Designing a minibinder against an ACT domain-containing protein

The target, an ACT domain-containing protein from Thermodesulfobacteriota: MDNRFIMTAFGKDRPGITADVTKLLYENGCNLEETTMTLLADEFTVILLFSCKDEHIDDQLLMECRRLERDKGISAFVRPLAKKREPKKSGFTELVLHV

The starting binder: SEGRDLRRLMRLYVRAFGPDSPDPPRARRELRRAYRRAGRRSPRIRRHIRELVEARGDPEAIRLFDEMERDLQ

The predicted pose of the binder on its target:
């Protein structure tokens, strides 16, 4: 099961800002599930729902948010969510799946 | 100025509830003051930041913003 997170990120709108945030996820082996982006008064805000396979990704995400602020001027913070359950695949543990 | 107000509110929000904040109690006090001023000037900003707070789902932040909303009325 993957660890799930929600990130809230914001900053002054500029070219490449969405790519900077989504690249962070890709480079850390995370999968984007949903995104909502809004623009209000030249301030962008994006909310990202995503999952990562690395069990200890929490500390890495904290460091990445710090880098995003330092290097790109994007303020962001992340909160863990309940893990998403996957359906079992048929054919491997069929008898167990009927419990 | 709407953008400046929103930027200040969001920055204080991160400082108040972010995982690595140096002084959360001070940031929460400053957030309360900023919310009162900006929220009265712009219902749009007030609604926007509350939607973001609800979407993130931190119960402590939701409680604080609910409290601040009540204080505006």

All structures and binding outcomes described here are computational predictions, not experimental measurements.

1. Q: Binder R7, in helix 1, forms a salt bridge with target E43 and lies near the like-charged target K12. What does R7→K do? A: It ranks lower than the starting design, which remains the current lead. The model cannot place the variant reliably. Lysine keeps the charge, so arginine's longer reach and broader hydrogen-bonding tip may be what matters.

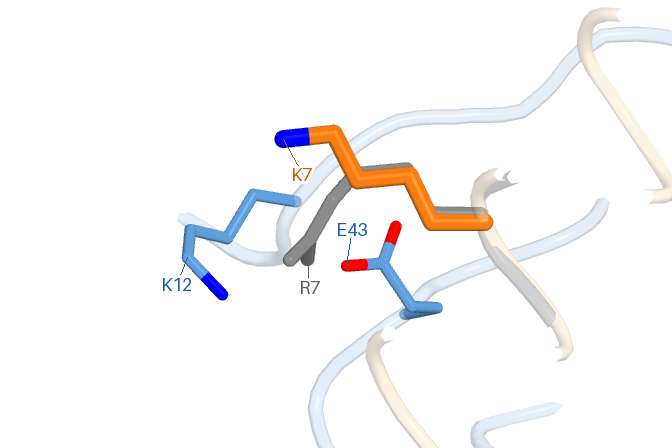
R7→K laid onto the earlier pose near target K12 and E43, with the old side chain gray, the new one orange and target residues blue. Throughout, dashed lines are the polar contacts of just the one model drawn; the text follows the consensus of the predictions, so the two can differ.

2. Q: Binder V14, in helix 1, rests against target F10 and F77. How does V14→K fare? A: It ranks about level and is set aside. The binder takes a different pose, in which K14 forms a salt bridge with target E34, so this round says little about lysine in the original site.

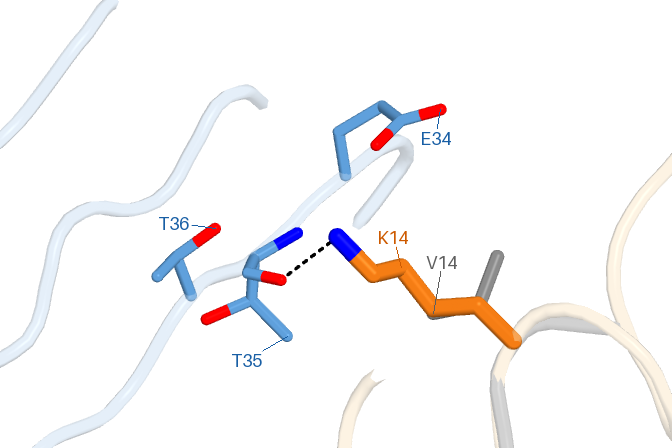
V14→K, with the old binder laid onto the new pose, near target E34, T35 and T36.

3. Q: Binder L52, in helix 3, contacts target T45 and I47. What follows from L52→I? A: The design ranks higher and becomes the current lead. I52 keeps only T45, while binder R56 gains hydrogen bonds to target T8 and the F77 backbone. Binder P19 loses target L62, and R56 trades side-chain packing with target R79 for a like-charge approach. The benefit may be indirect, with isoleucine reseating the helix.

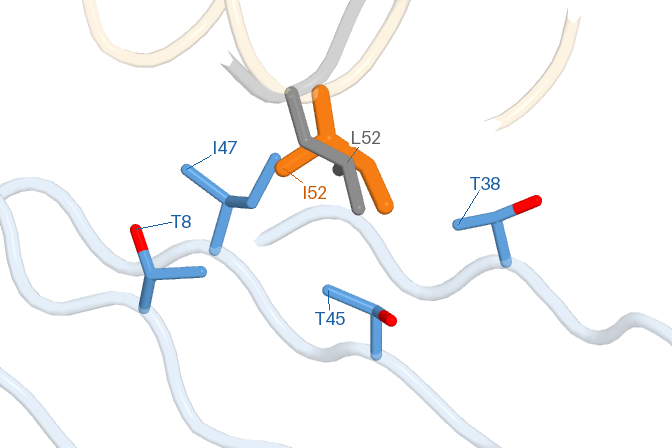
L52→I among target T8, T38, T45 and I47.

4. Q: Binder Y13, in helix 1, lies against target F77. What happens with Y13→K? A: The variant is a far poorer predicted binder and is dropped. The pose changes, and K13 finds no lasting partner. A flexible, charged chain is probably a poor substitute for a ring beside phenylalanine.

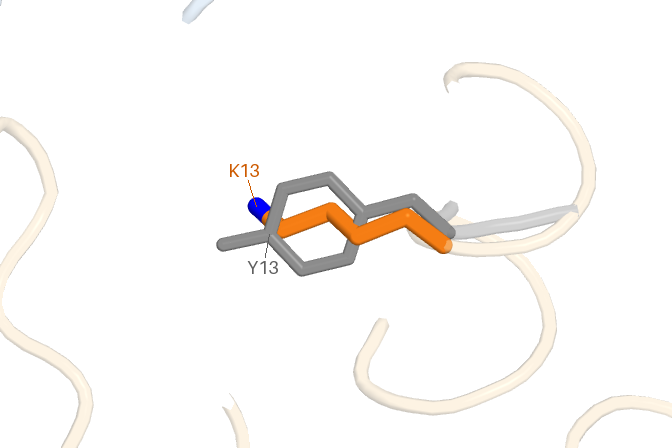
Y13→K, with the old binder laid onto the new pose and no target residue close enough to draw.

5. Q: Binder R56, in helix 3, hydrogen-bonds to target T8 and the F77 backbone. Its own backbone bonds to target R79, whose positive charge is close by. What about R56→N? A: It ranks far higher and takes over as the current lead. N56 hydrogen-bonds to both T8 and R79 and keeps the backbone bond. Binder P19 also gains target F77, and I52 gains target T38. The neutral amide likely replaces repulsion from R79 with a favorable bond.

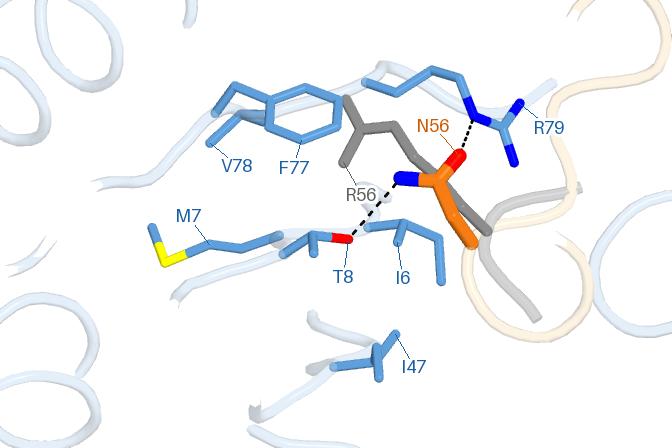
R56→N with target I6, T8, I47, F77 and R79.

6. Q: Binder R44, in helix 3, only grazes target L40. Does reversing its charge with R44→E matter? A: The ranking hardly moves, and R44 stays. E44 settles against L40 and binder E2 meets target A41, but these contacts appear to add little.

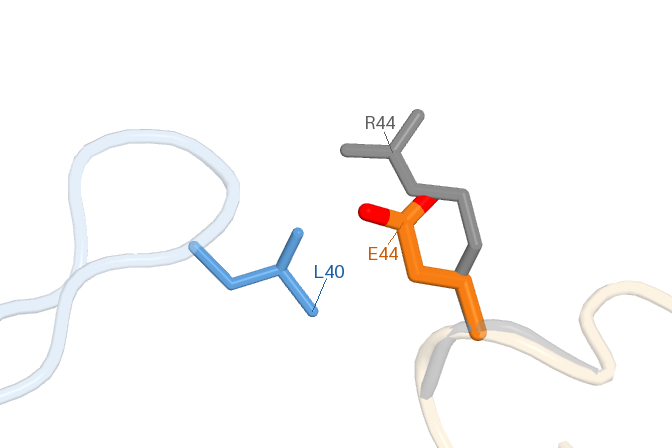
R44→E beside target L40.

7. Q: Binder D20, in a loop, forms a salt bridge with target R66, and A55, in helix 3, touches target I47. How do D20→E and A55→L perform together? A: They give a better predicted binder, and both are carried forward. E20 keeps the bridge and adds target L62, while L55 spans target T36 and I47. Both longer side chains plausibly cover more surface, but neither can be credited alone.

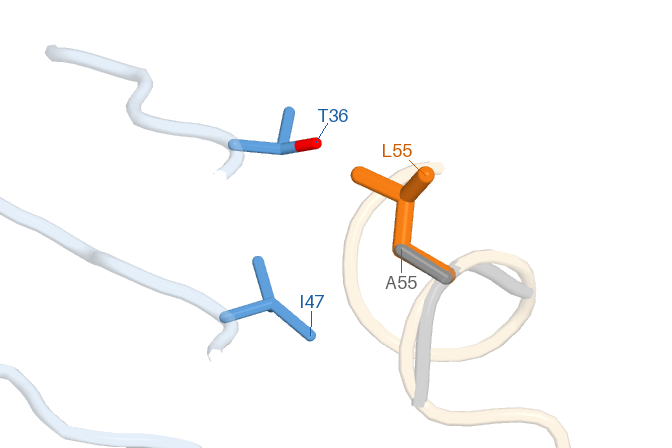
A55→L beside target T36 and I47.

8. Q: Binder P19, in a loop, sits against target L62 and F77. What comes of P19→L? A: It ranks lower, so proline stays. L19 touches L62 but no longer F77. Proline's rigid ring may help shape this loop in a way leucine cannot.

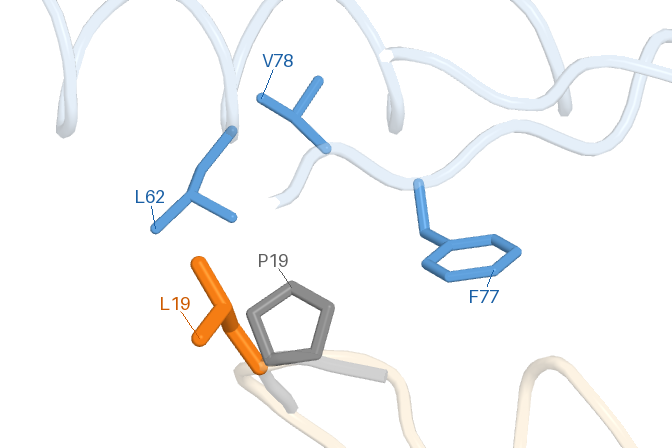
P19→L near target L62, F77 and V78.

9. Q: Binder E2, in helix 1, just brushes target A41. What is the effect of E2→R? A: The rank is essentially unchanged, and the change is not kept. R2 makes the same faint contact, suggesting that charge matters little at this edge.

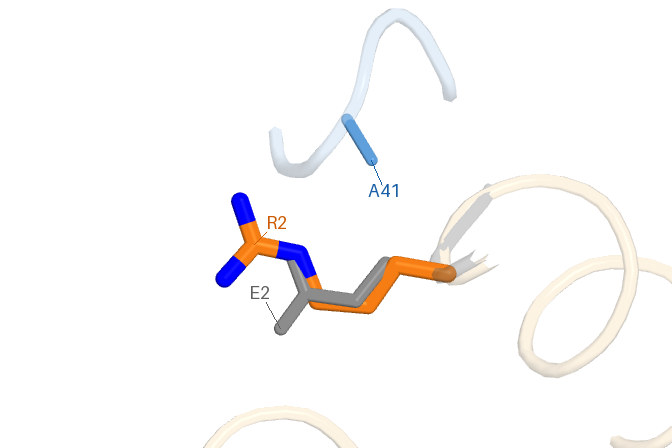
E2→R beside target A41.

10. Q: Binder V14 contacts target F10 and F77, while E20 touches target L62 and pairs with R66. What do V14→P and E20→A do together? A: The pair ranks far lower and is discarded. P14 loses F10, A20 loses the salt bridge, and binder P19 loses F77. Proline may also distort helix 1, but the two changes' effects cannot be separated.

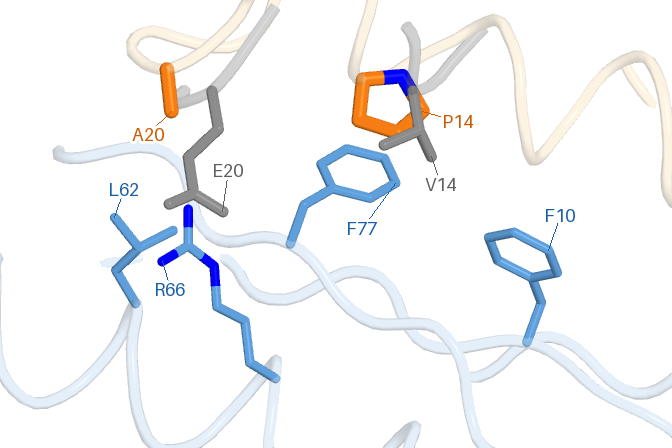
V14→P and E20→A with target F10, L62, R66 and F77.

11. Q: Binder Y13 still lies against target F77. How does Y13→L compare? A: It is a poorer predicted binder, and tyrosine is retained. L13 still reaches F77, although binder P19 no longer does. Together with round 4, this suggests that the site prefers a broad aromatic ring even to another hydrophobic side chain.

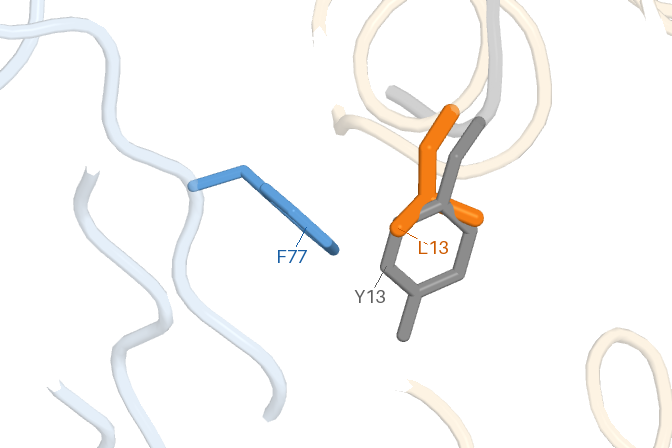
Y13→L beside target F77.

12. Q: Binder R11, in helix 1, leans on target F10. What does R11→I bring? A: It ranks about the same, leaving the current lead in place. I11 only skims F10, so this contact seems to carry little weight.

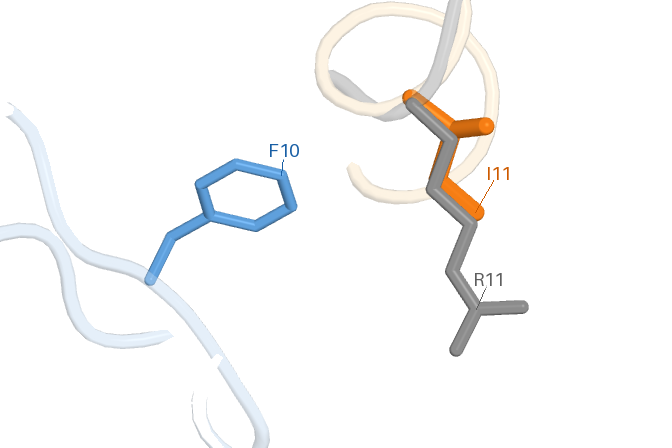
R11→I beside target F10.

13. Q: Binder D58, in the loop after helix 3, rests against target R79. What happens with D58→S? A: The design falls far lower in rank, and D58 stays. S58 hardly reaches R79, and binder H48, I52 and L55 lose target L39, T38 and T36, respectively. Aspartate may steady this end of the helix, helped by its negative charge near R79, although no salt bridge is modelled.

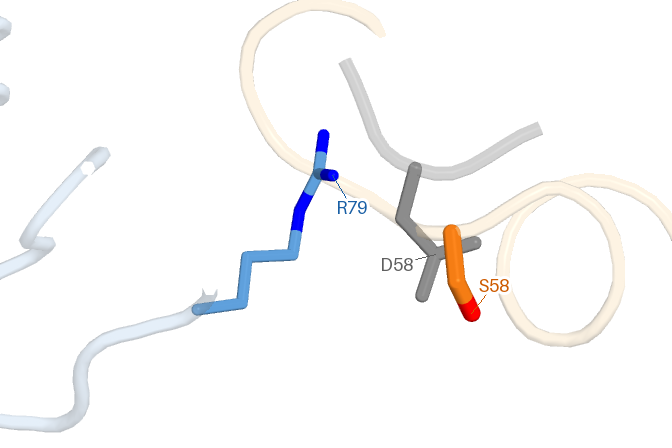
D58→S beside target R79.

14. Q: Binder L55 covers target T36 and I47. How does its isomer do, in L55→I? A: The two rank roughly alike, and leucine is kept. I55 loses T36 while binder I52 picks up I47, so the shifts in packing may cancel out.

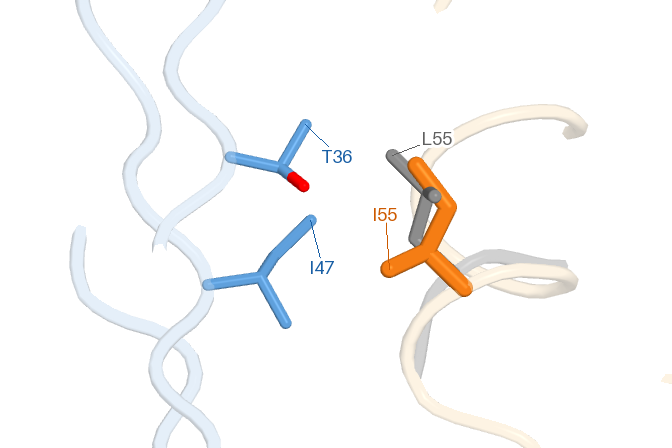
L55→I beside target T36 and I47.

15. Q: Binder N56 hydrogen-bonds to target T8 and R79. What results from N56→S? A: The variant ranks lower and is passed over. S56 keeps the bond to T8 and the backbone bond to R79, but loses the side-chain bond to R79. Serine is probably too short to serve both partners, so removing arginine's charge seems only part of asparagine's advantage.

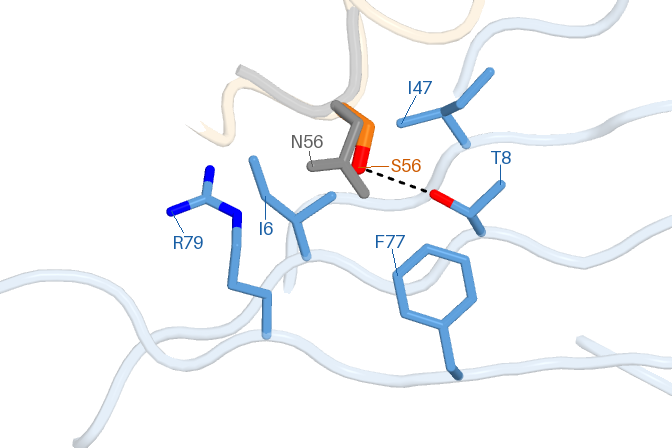
N56→S with target I6, T8, I47, F77 and R79.

16. Q: Binder D58 lies against target R79. What about a hydrophobic replacement, D58→L? A: It makes a far poorer predicted binder and is dropped. No reliable binding pose emerges, so there are no new contacts to read. Like serine, leucine lacks the carboxylate, which suggests that this group matters here.

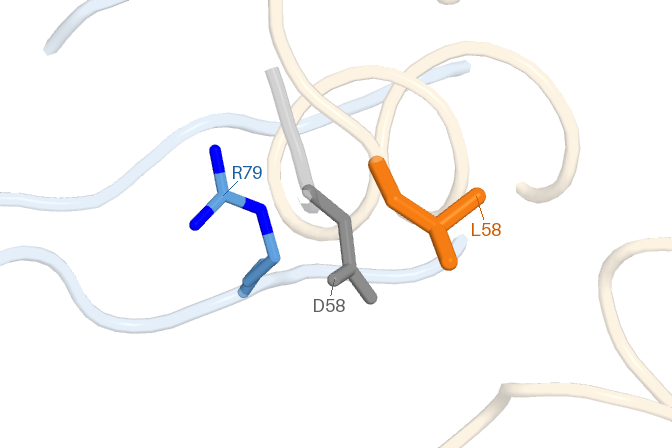
D58→L laid onto the earlier pose, beside target R79.

17. Q: Binder V14 touches target F10 and F77. What does V14→K do in a design that now carries I52, N56, E20 and L55? A: It ranks higher and becomes the current lead. K14 keeps both rings, contacts target A76 and hydrogen-bonds to its backbone, and forms a salt bridge with target E69. Binder P19 loses F77. Lysine's carbon chain likely stands in for valine while its tip adds polar bonds. The changes adopted since round 2 may now hold the pose that allows this.

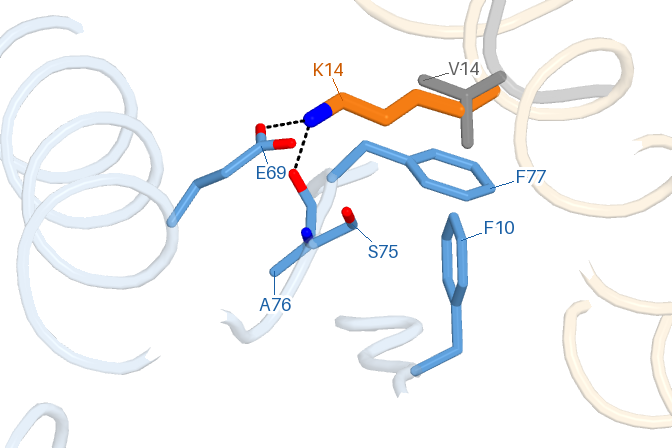
V14→K with target F10, E69, S75, A76 and F77.

18. Q: Binder L55 contacts target T36 and I47. What does a ring do here, in L55→F? A: The ranking stays about even, so L55 remains. F55 touches the same two residues, suggesting that the site accepts extra bulk without rewarding it.

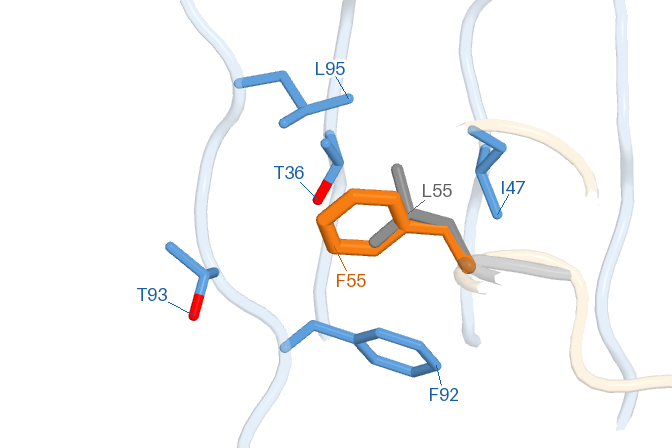
L55→F with target T36, I47, F92, T93 and L95.

19. Q: Binder E54, in helix 3, has no consistent contact with the target. What is the effect of E54→M? A: It makes no real difference to the rank and is not adopted. M54 finds no regular partner either, as expected for a position outside the interface.

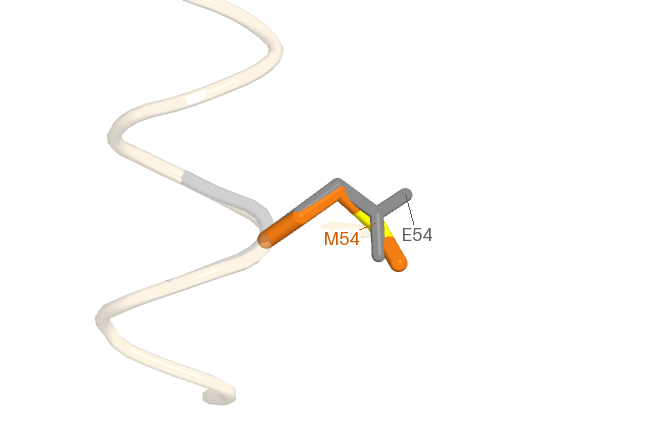
E54→M, with no target residue close enough to draw.

The best design overall comes from round 17 and carries V14→K, D20→E, L52→I, A55→L and R56→N. It ranks far higher than the start, and its interface is predicted with confidence.

Its sequence: SEGRDLRRLMRLYKRAFGPESPDPPRARRELRRAYRRAGRRSPRIRRHIREIVELNGDPEAIRLFDEMERDLQ

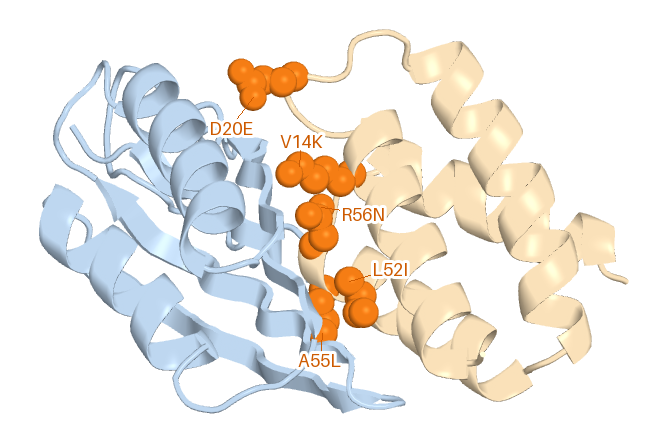
The final complex, with the target pale blue, the binder pale orange and side chains that differ from the start as orange spheres.

On helix 1 of the binder, the predictions favor arginine at 7 for target E43 and an aromatic ring at 13 for target F77. With the other adopted changes present, they favor lysine at 14, crossing target F10 and F77 to reach E69. Binder L6 and M10 add untested hydrophobic contacts with target L40 and F10. In the following loop, proline at 19 and glutamate at 20 meet target L62 and R66, though E20 was never tested alone.

On helix 3, the predictions favor isoleucine at 52 against target T38 and T45, beside the untested binder H48. Leucine, isoleucine and phenylalanine serve about equally at 55, over target I47. Around target R79, the preferred pair is asparagine at 56, which also bonds to target T8, and aspartate at 58.

The models argue against lysine at 7, lysine or leucine at 13, leucine at 19, arginine or serine at 56, serine or leucine at 58, and P14 combined with A20. The changes tried at binder positions 2, 11, 44 and 54 have little predicted effect.